User: Which surface of this bacterial methylated-DNA-[protein]-cysteine S-methyltransferase DNA binding domain-containing protein does my 94-residue minibinder cover?

Target: MELTVEKKLKIDEIVVSIKWGEITQFGDIAEMVWGKRYCGSVVGKYLFSQRGREDYPWWRVVNRDNHPVASIEALSRLENEGHKMRNGRIVKEK

Starting binder: NENEEADKLYEELDKALDSKDKEKIKKALRKIAEFIKKNKSEKKRKEIKQQLDEFLKNPDSVEFFEVVEGGIGTDNFASIEEAKEYYQVFKDLL

This is the structural model for those sequences.
């Protein structure tokens, strides 16, 4: 799946809209951008290349079933935003 | 055509992953492997196997890995260990 400038801008729009304390899945972004949920890894590679970008919450995008990316930085940022883990997944507690 | 057939197979894998049924997941992987054997060159099949071998050798060195152009990415799995299991299954079917 080729990642054009148009697709990058669409991904950026979605990612920057993810609020503090929220998460979104790579596959859901892929469905919004290409109509193909199975293309989530294309999104992941792009977001990982954007890790140094200011005001860009790449860490708020997670794997299937809300399993966070296995990255010390991403896990730390998600914990600082109040997320809790159960069975390796981020759970929304009241 | 070939692209449409591939899309249906990847959608079947996506649904199988949602079901968390290991036998459905393996069956979907088998269908994709058979599609590749039927429709791709021997050189391409060997390239896919080499990519899988490289991941299986050093899974921690690649945070986002995919084979078959975004069709089977690590974002689909709950852990590196689960990805290793299914990538080994897929490699063995190729």
């Amino acid at each position: 799946m080729e990642l054009t400038v148009e697709k990058k801008l669409k991904i950026d729009e979605i990612v920057v809209s993810i609020k503090w304390g929220e998460i979104t899945q790579f596959g859901d972004i892929a469905e919004m951008v290409w109509g193909k949920r199975y293309c989530g890894s294309v999104v992941g590679k792009y977001l990982f290349s954007q890790r140094g970008r200011e005001d860009y919450p790449w860490w708020r995008v997670v794997n299937r079933d809300n399993h966070p990316v296995a990255s010390i930085e991403a896990l730390s940022r998600l914990e600082n935003e109040g997320h809790k883990m159960r069975n390796g997944r981020i759970v929304k507690e009241k | 055509n070939e692209n449409e057939e591939a899309d249906k197979l990847y959608e079947e894998l996506d649904k199988a992953l949602d079901s968390k049924d290991k036998e459905k997941i393996k069956k979907a992987l088998r269908k994709i492997a058979e599609f590749i054997k039927k429709n791709k060159s021997e050189k391409k099949r060997k390239e896919i196997k080499q990519q899988l071998d490289e991941f299986l050798k050093n899974p921690d060195s690649v945070e986002f890995f995919e084979v078959v152009e975004g069709g089977i990415g690590t974002d689909n799995f709950a852990s590196i260990e689960e990805a290793k299991e299914y990538y080994q299954v897929f490699k063995d079917l190729l």

Advisor: It covers a helical patch around target F26, S41 and F48, plus loops bearing Y38, R64 and D65. All structures and binding outcomes here are computer predictions, with nothing measured. Each mutant is built on and compared with the incumbent, the best design so far.

User: What about E11R+D14Q+A78Y? In the binder's first helix, E11 rests against target Y38 and D14 pairs with target R37 and R64; loop residue A78 meets target H67.

Advisor: Computed binding goes up, making this the incumbent. R11 keeps the Y38 contact and hydrogen-bonds to the target's G35 backbone, probably thanks to its reach. Q14 and Y78 both hydrogen-bond to target R64. No single mutation can take the credit.

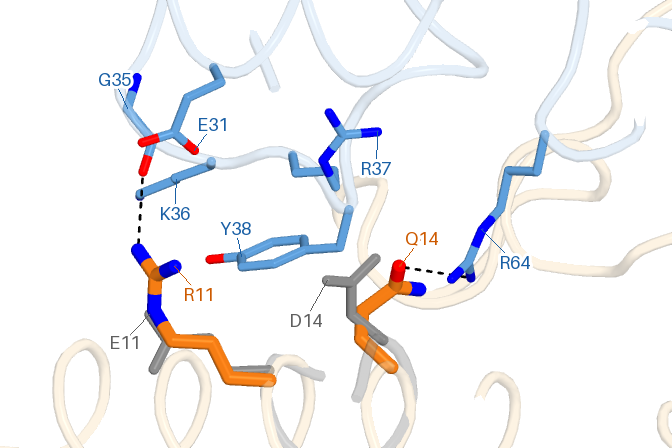
D14Q and E11R near target G35, Y38 and R64, with old side chains gray, new ones orange and target residues blue. The close-ups each come from a single predicted structure, whose polar contacts are dashed; the text counts only contacts that most of the models share.

User: And D7F+E69W? Helical D7 hydrogen-bonds to target Y38, and loop residue E69 makes a backbone hydrogen bond with target M1.

Advisor: The pair is predicted to be strongly deleterious, leaving no reliable bound arrangement. Phenylalanine cannot supply aspartate's hydrogen bond, which may contribute.

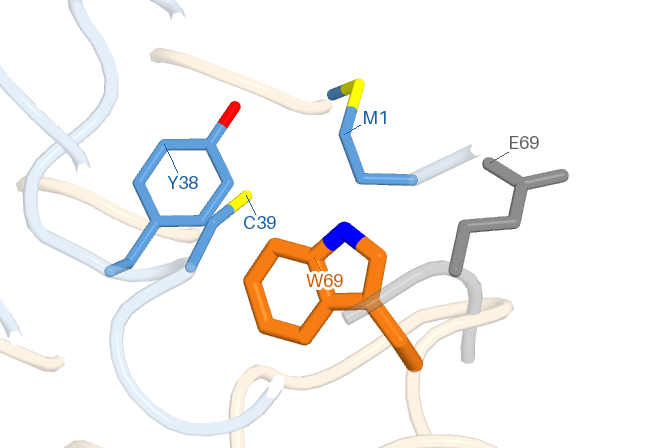
E69W overlaid on the incumbent's pose, near target M1, Y38 and C39.

User: How does Y10R+R45K+D75L fare? Helical Y10 leans on target Y38, while R45, in the third helix, has no lasting partner. Loop residue D75 nestles against target F26, G40 and S41.

Advisor: Computed binding drops sharply, and the binder's placement becomes uncertain. Losing an aromatic partner for Y38, or a small polar group near S41, could be responsible.

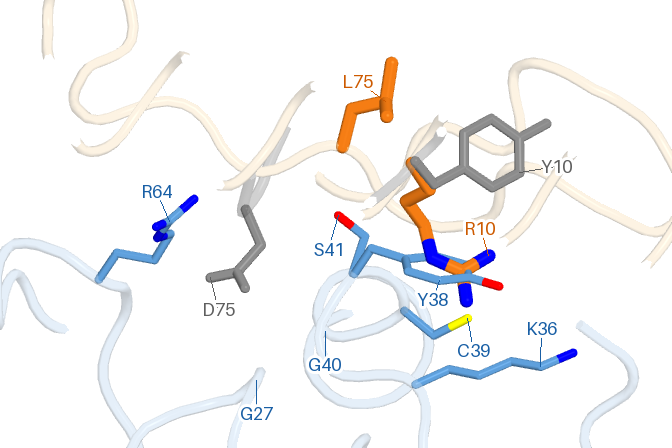
D75L and Y10R overlaid on the incumbent's pose, near target Y38, G40 and S41.

User: Consider F65Y+G73E+Y78Q, all in loops. F65 and G73 graze target S41; Y78 contacts target R64 and D65.

Advisor: Computed binding falls steeply, with no dependable complex. Glycine may allow a loop shape that glutamate disfavors, though that is not isolated.

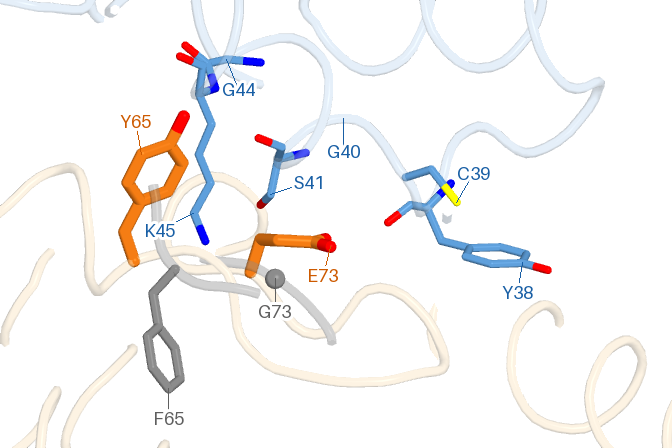
G73E and F65Y overlaid on the incumbent's pose, near target C39, S41 and K45.

User: What happens with Y10W+E69L, at the residues touching target Y38 and M1, respectively?

Advisor: It is predicted to be deleterious. W10 still lies against Y38, but L69 has no stable contact, and binder N76 slips off Y38. Those losses may outweigh anything the larger ring offers.

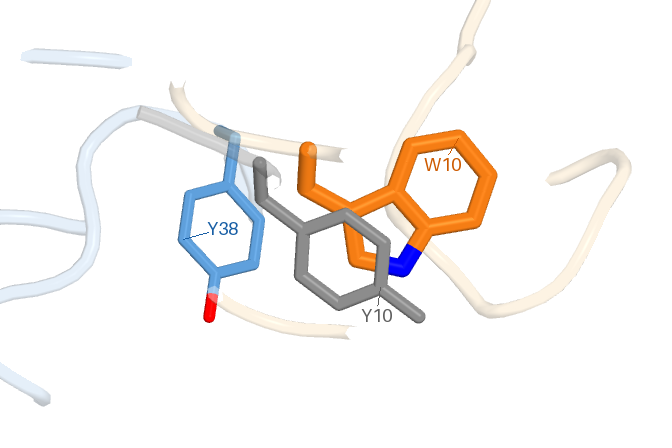
Y10W beside target Y38.

User: And G73S+D75L+N76S? G73 and D75 adjoin target S41, while N76, also in the loop, hydrogen-bonds to target R64 and the Y38 backbone.

Advisor: Computed binding goes far down, and no trustworthy pose emerges. This loop may need its particular polar side chains to fit closely.

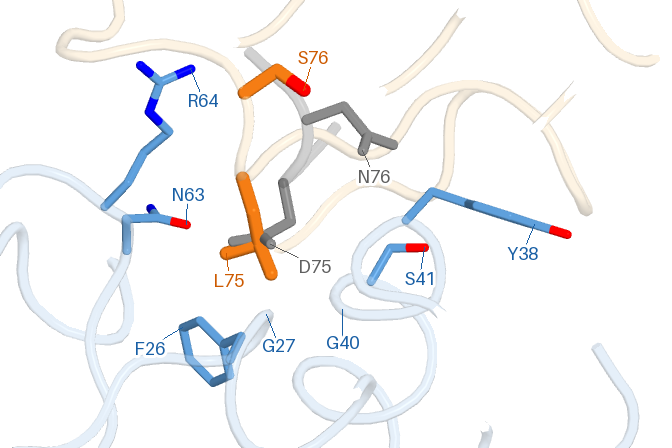
D75L and N76S near target F26, S41 and R64.

User: Take D7V+D18W+D75Q. D7 bonds to target Y38, helical D18 forms a salt bridge with target R64, and D75 sits against target S41.

Advisor: These are predicted to be highly deleterious together, and the docking is unresolved. Removing three acids plausibly suits this arginine- and lysine-bearing surface poorly.

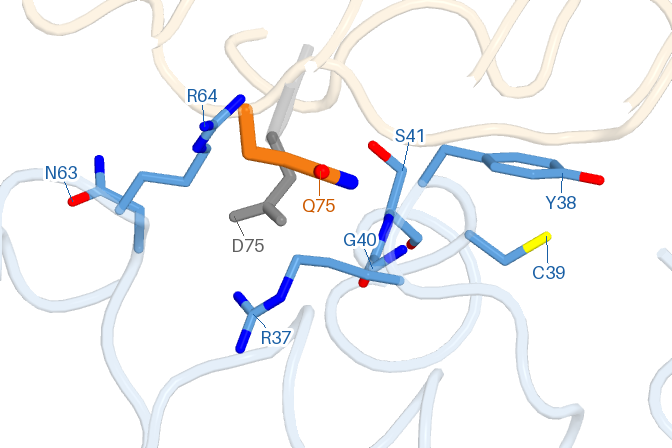
D75Q overlaid on the incumbent's pose, near target G40, S41 and R64.

User: What of L17Y+D18A? Helical L17 brushes target R64, which pairs with D18.

Advisor: A large fall in computed binding follows, without a credible pose. Alanine cannot form the salt bridge, and tyrosine may crowd the arginine.

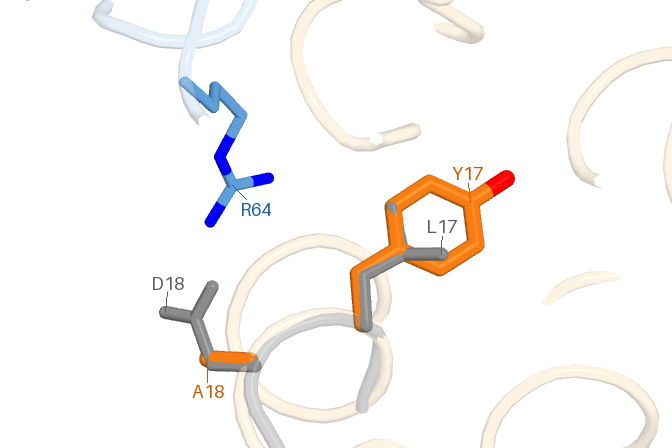
D18A and L17Y overlaid on the incumbent's pose, beside target R64.

User: How about E63R+Y78A? Loop residue E63 lies against target F48, and Y78 against target R64 and D65.

Advisor: Computed binding goes up greatly, and this becomes the incumbent. R63 only skims F48, while the restored A78 meets target H67. Binder L17 settles onto target R64, and binder K20 regains a salt bridge with target D65 that it had at the start. Removing tyrosine may make room for them, but neither mutation is tested alone.

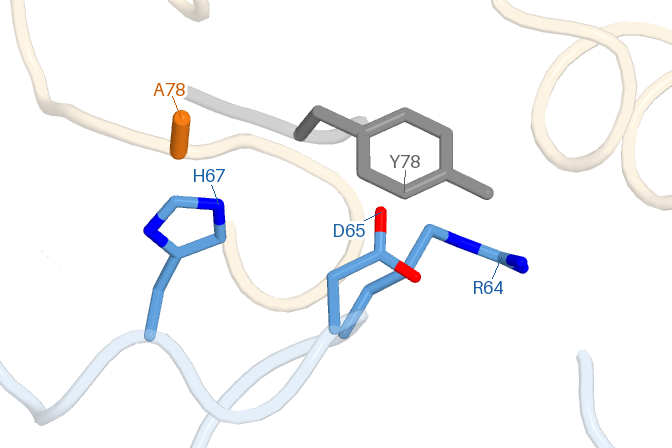
Y78A near target R64, D65 and H67.

User: And E66V+A78G? Loop residue E66 hydrogen-bonds to the target's V42 backbone, and A78 touches target H67.

Advisor: The prediction is strongly deleterious, with no well-defined complex. Valine's side chain cannot hydrogen-bond, and glycine lacks alanine's methyl group; either could matter.

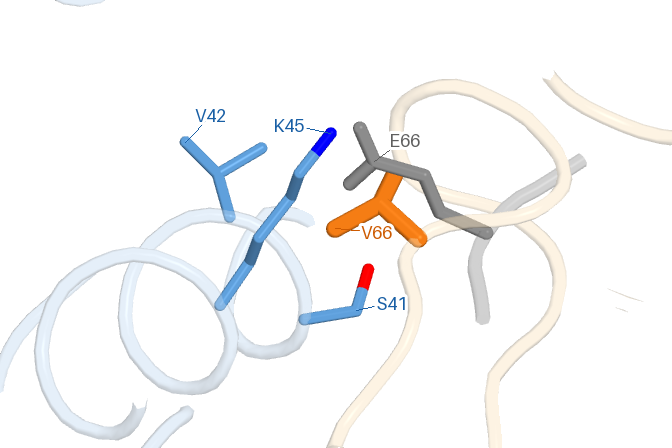
E66V near target S41, V42 and K45.

User: Where does L17W+R63W land? L17 rests on target R64, and R63 skims target F48.

Advisor: Computed binding goes down. W17 keeps the R64 contact, but W63 finds no consistent partner, so the extra bulk seems to buy nothing.

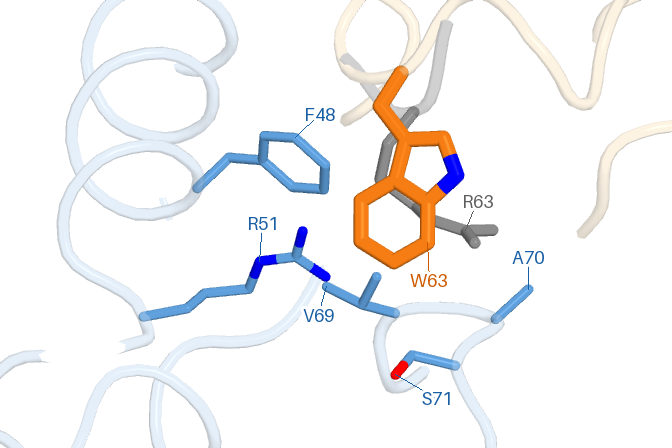
R63W near target F48, R51 and V69.

User: What about R11S+N76E? R11 reaches target G35 and Y38; N76 hydrogen-bonds to target R64.

Advisor: Computed binding plunges, and the pose is in doubt. Serine is probably too short to reach G35, and an acid near R64 evidently does not compensate.

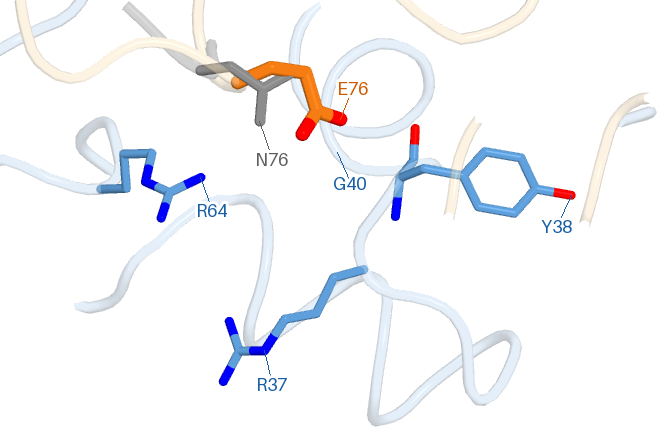
N76E near target R37, Y38 and R64.

User: And R11E+R63V+N76S, changing those same two residues plus the one skimming target F48?

Advisor: This is predicted to be severely deleterious, with no convincing placement. Glutamate cannot donate arginine's hydrogen bond to G35, though the starting design docks with E11, so the other mutations probably contribute.

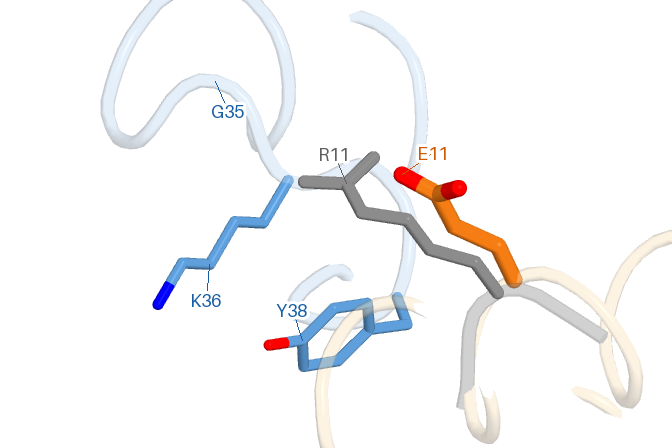
R11E near target G35, K36 and Y38.

User: Consider F64W+E69R. Binder loop residue F64 sits among target F26, G44, K45, F48 and V69, while E69 now only grazes target M1.

Advisor: Computed binding goes down substantially. W64 keeps the same neighbors and R69 brushes target C39, so the contacts do not explain the drop.

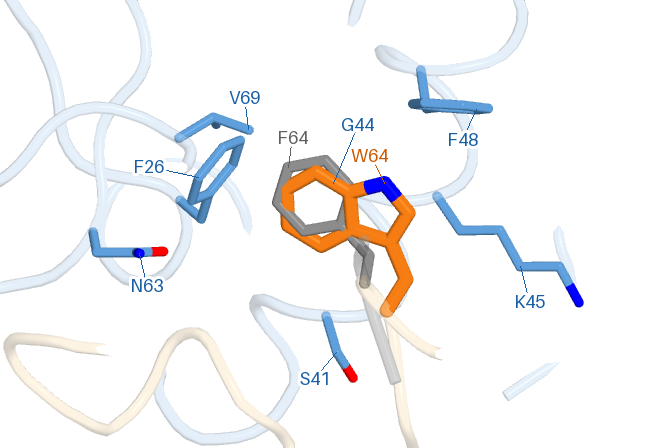
F64W among target F26, K45, F48 and V69.

User: How does Y10W+L17I+D75E do? Y10 contacts target Y38 and L17 target R64. D75 hydrogen-bonds to the target's S41 backbone and, through its own backbone, to R64.

Advisor: Though conservative, the set is predicted to be very deleterious, and its pose is unreliable. Glutamate retains the charge, so length may matter at position 75.

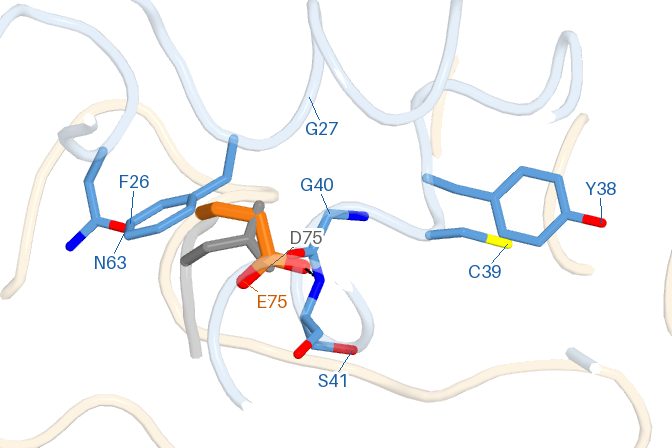
D75E near target F26, G40 and S41.

User: And Q14E+L17K? Both residues touch target R64, and Q14 also meets target Y38.

Advisor: Computed binding falls a long way. E14 forms salt bridges with target R37 and R64, but K17 puts positive charge beside R64, and binder D75 loses its hydrogen bond to the target's S41 backbone. Repulsion may outweigh the new pairing.

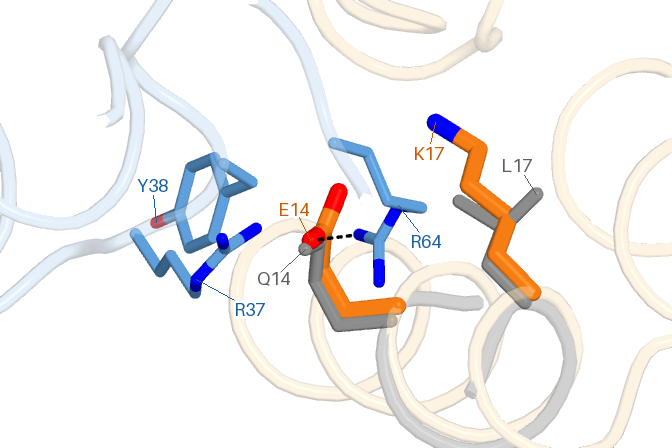
Q14E and L17K near target R37, Y38 and R64.

User: What does D7V+Y10M+Q14V do? All three line target Y38; D7 hydrogen-bonds to it, and Q14 to target R64.

Advisor: It sends computed binding sharply down. M10 and V14 still touch Y38 and V7 only grazes it, but both hydrogen bonds vanish. Nonpolar contact alone seems insufficient here.

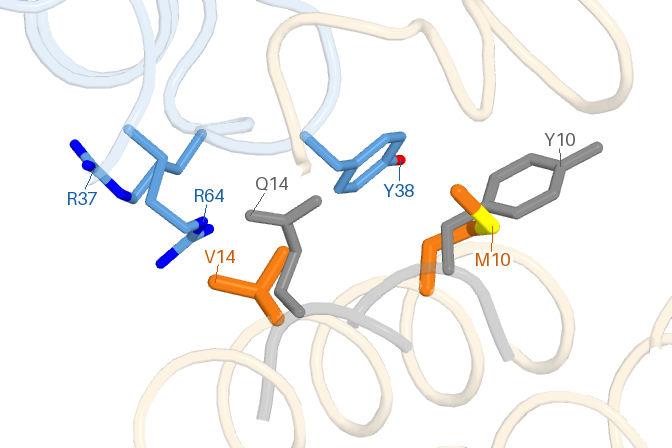
Q14V and Y10M near target R37, Y38 and R64.

User: And F64W+G70F+N76G? F64 occupies the patch by target F26 and F48, loop residue G70 lightly touches target Y38, C39 and S41, and N76 bonds to target R64.

Advisor: The combination is predicted to be heavily deleterious, with no settled pose. Added bulk may crowd the loop, while glycine forfeits asparagine's side-chain hydrogen bonding.

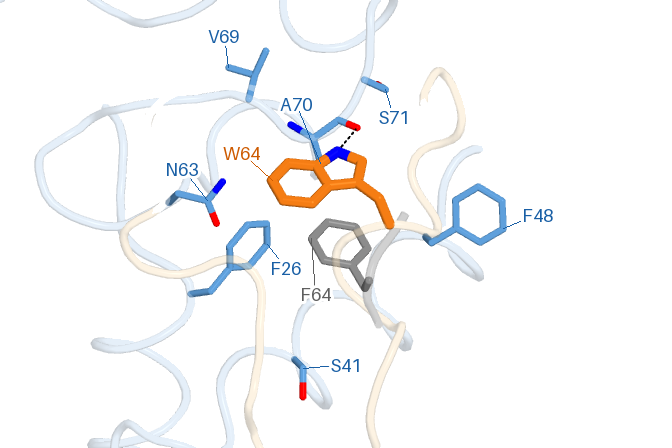
F64W near target F26, F48 and V69.

User: Which design is best overall, and what does this target want?

Advisor: The best carries E11R+D14Q+E63R, with a confidently modelled interface and computed binding far above the start.

Its sequence: NENEEADKLYRELQKALDSKDKEKIKKALRKIAEFIKKNKSEKKRKEIKQQLDEFLKNPDSVRFFEVVEGGIGTDNFASIEEAKEYYQVFKDLL

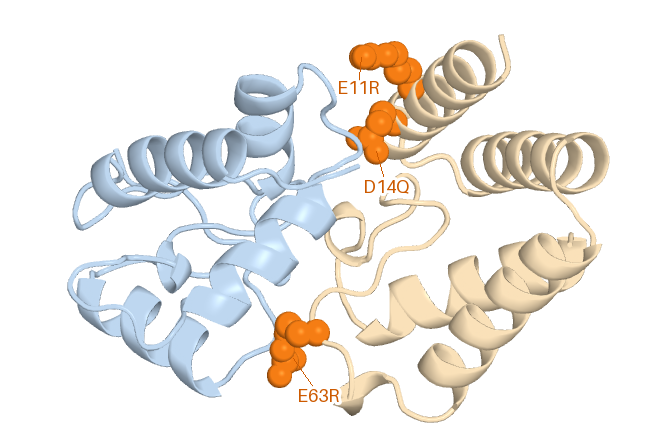
The final complex, with target pale blue, binder pale orange and side chains differing from the start as orange spheres.

Since mutations come in groups, individual preferences are inferences. Along the binder's first helix, the predictions favor surrounding target Y38 with a hydrogen-bonding D7, aromatic Y10, long R11 and polar Q14. They favor nonpolar L17 and acidic D18 beside target R64, and basic K20 opposite target D65.

In the binder's loops, they favor phenylalanine at 64 against target F26 and F48, E66 bonding to the target's V42 backbone, short acidic D75 by target S41, polar N76 by target R64 and small A78 by target H67. Arginine at 63 accompanies the large gain despite little direct contact. They disfavor positive charge at 17, tryptophan at 10 or 64, replacing the glycines at 70 and 73, and trading hydrogen-bonding side chains for greasy ones.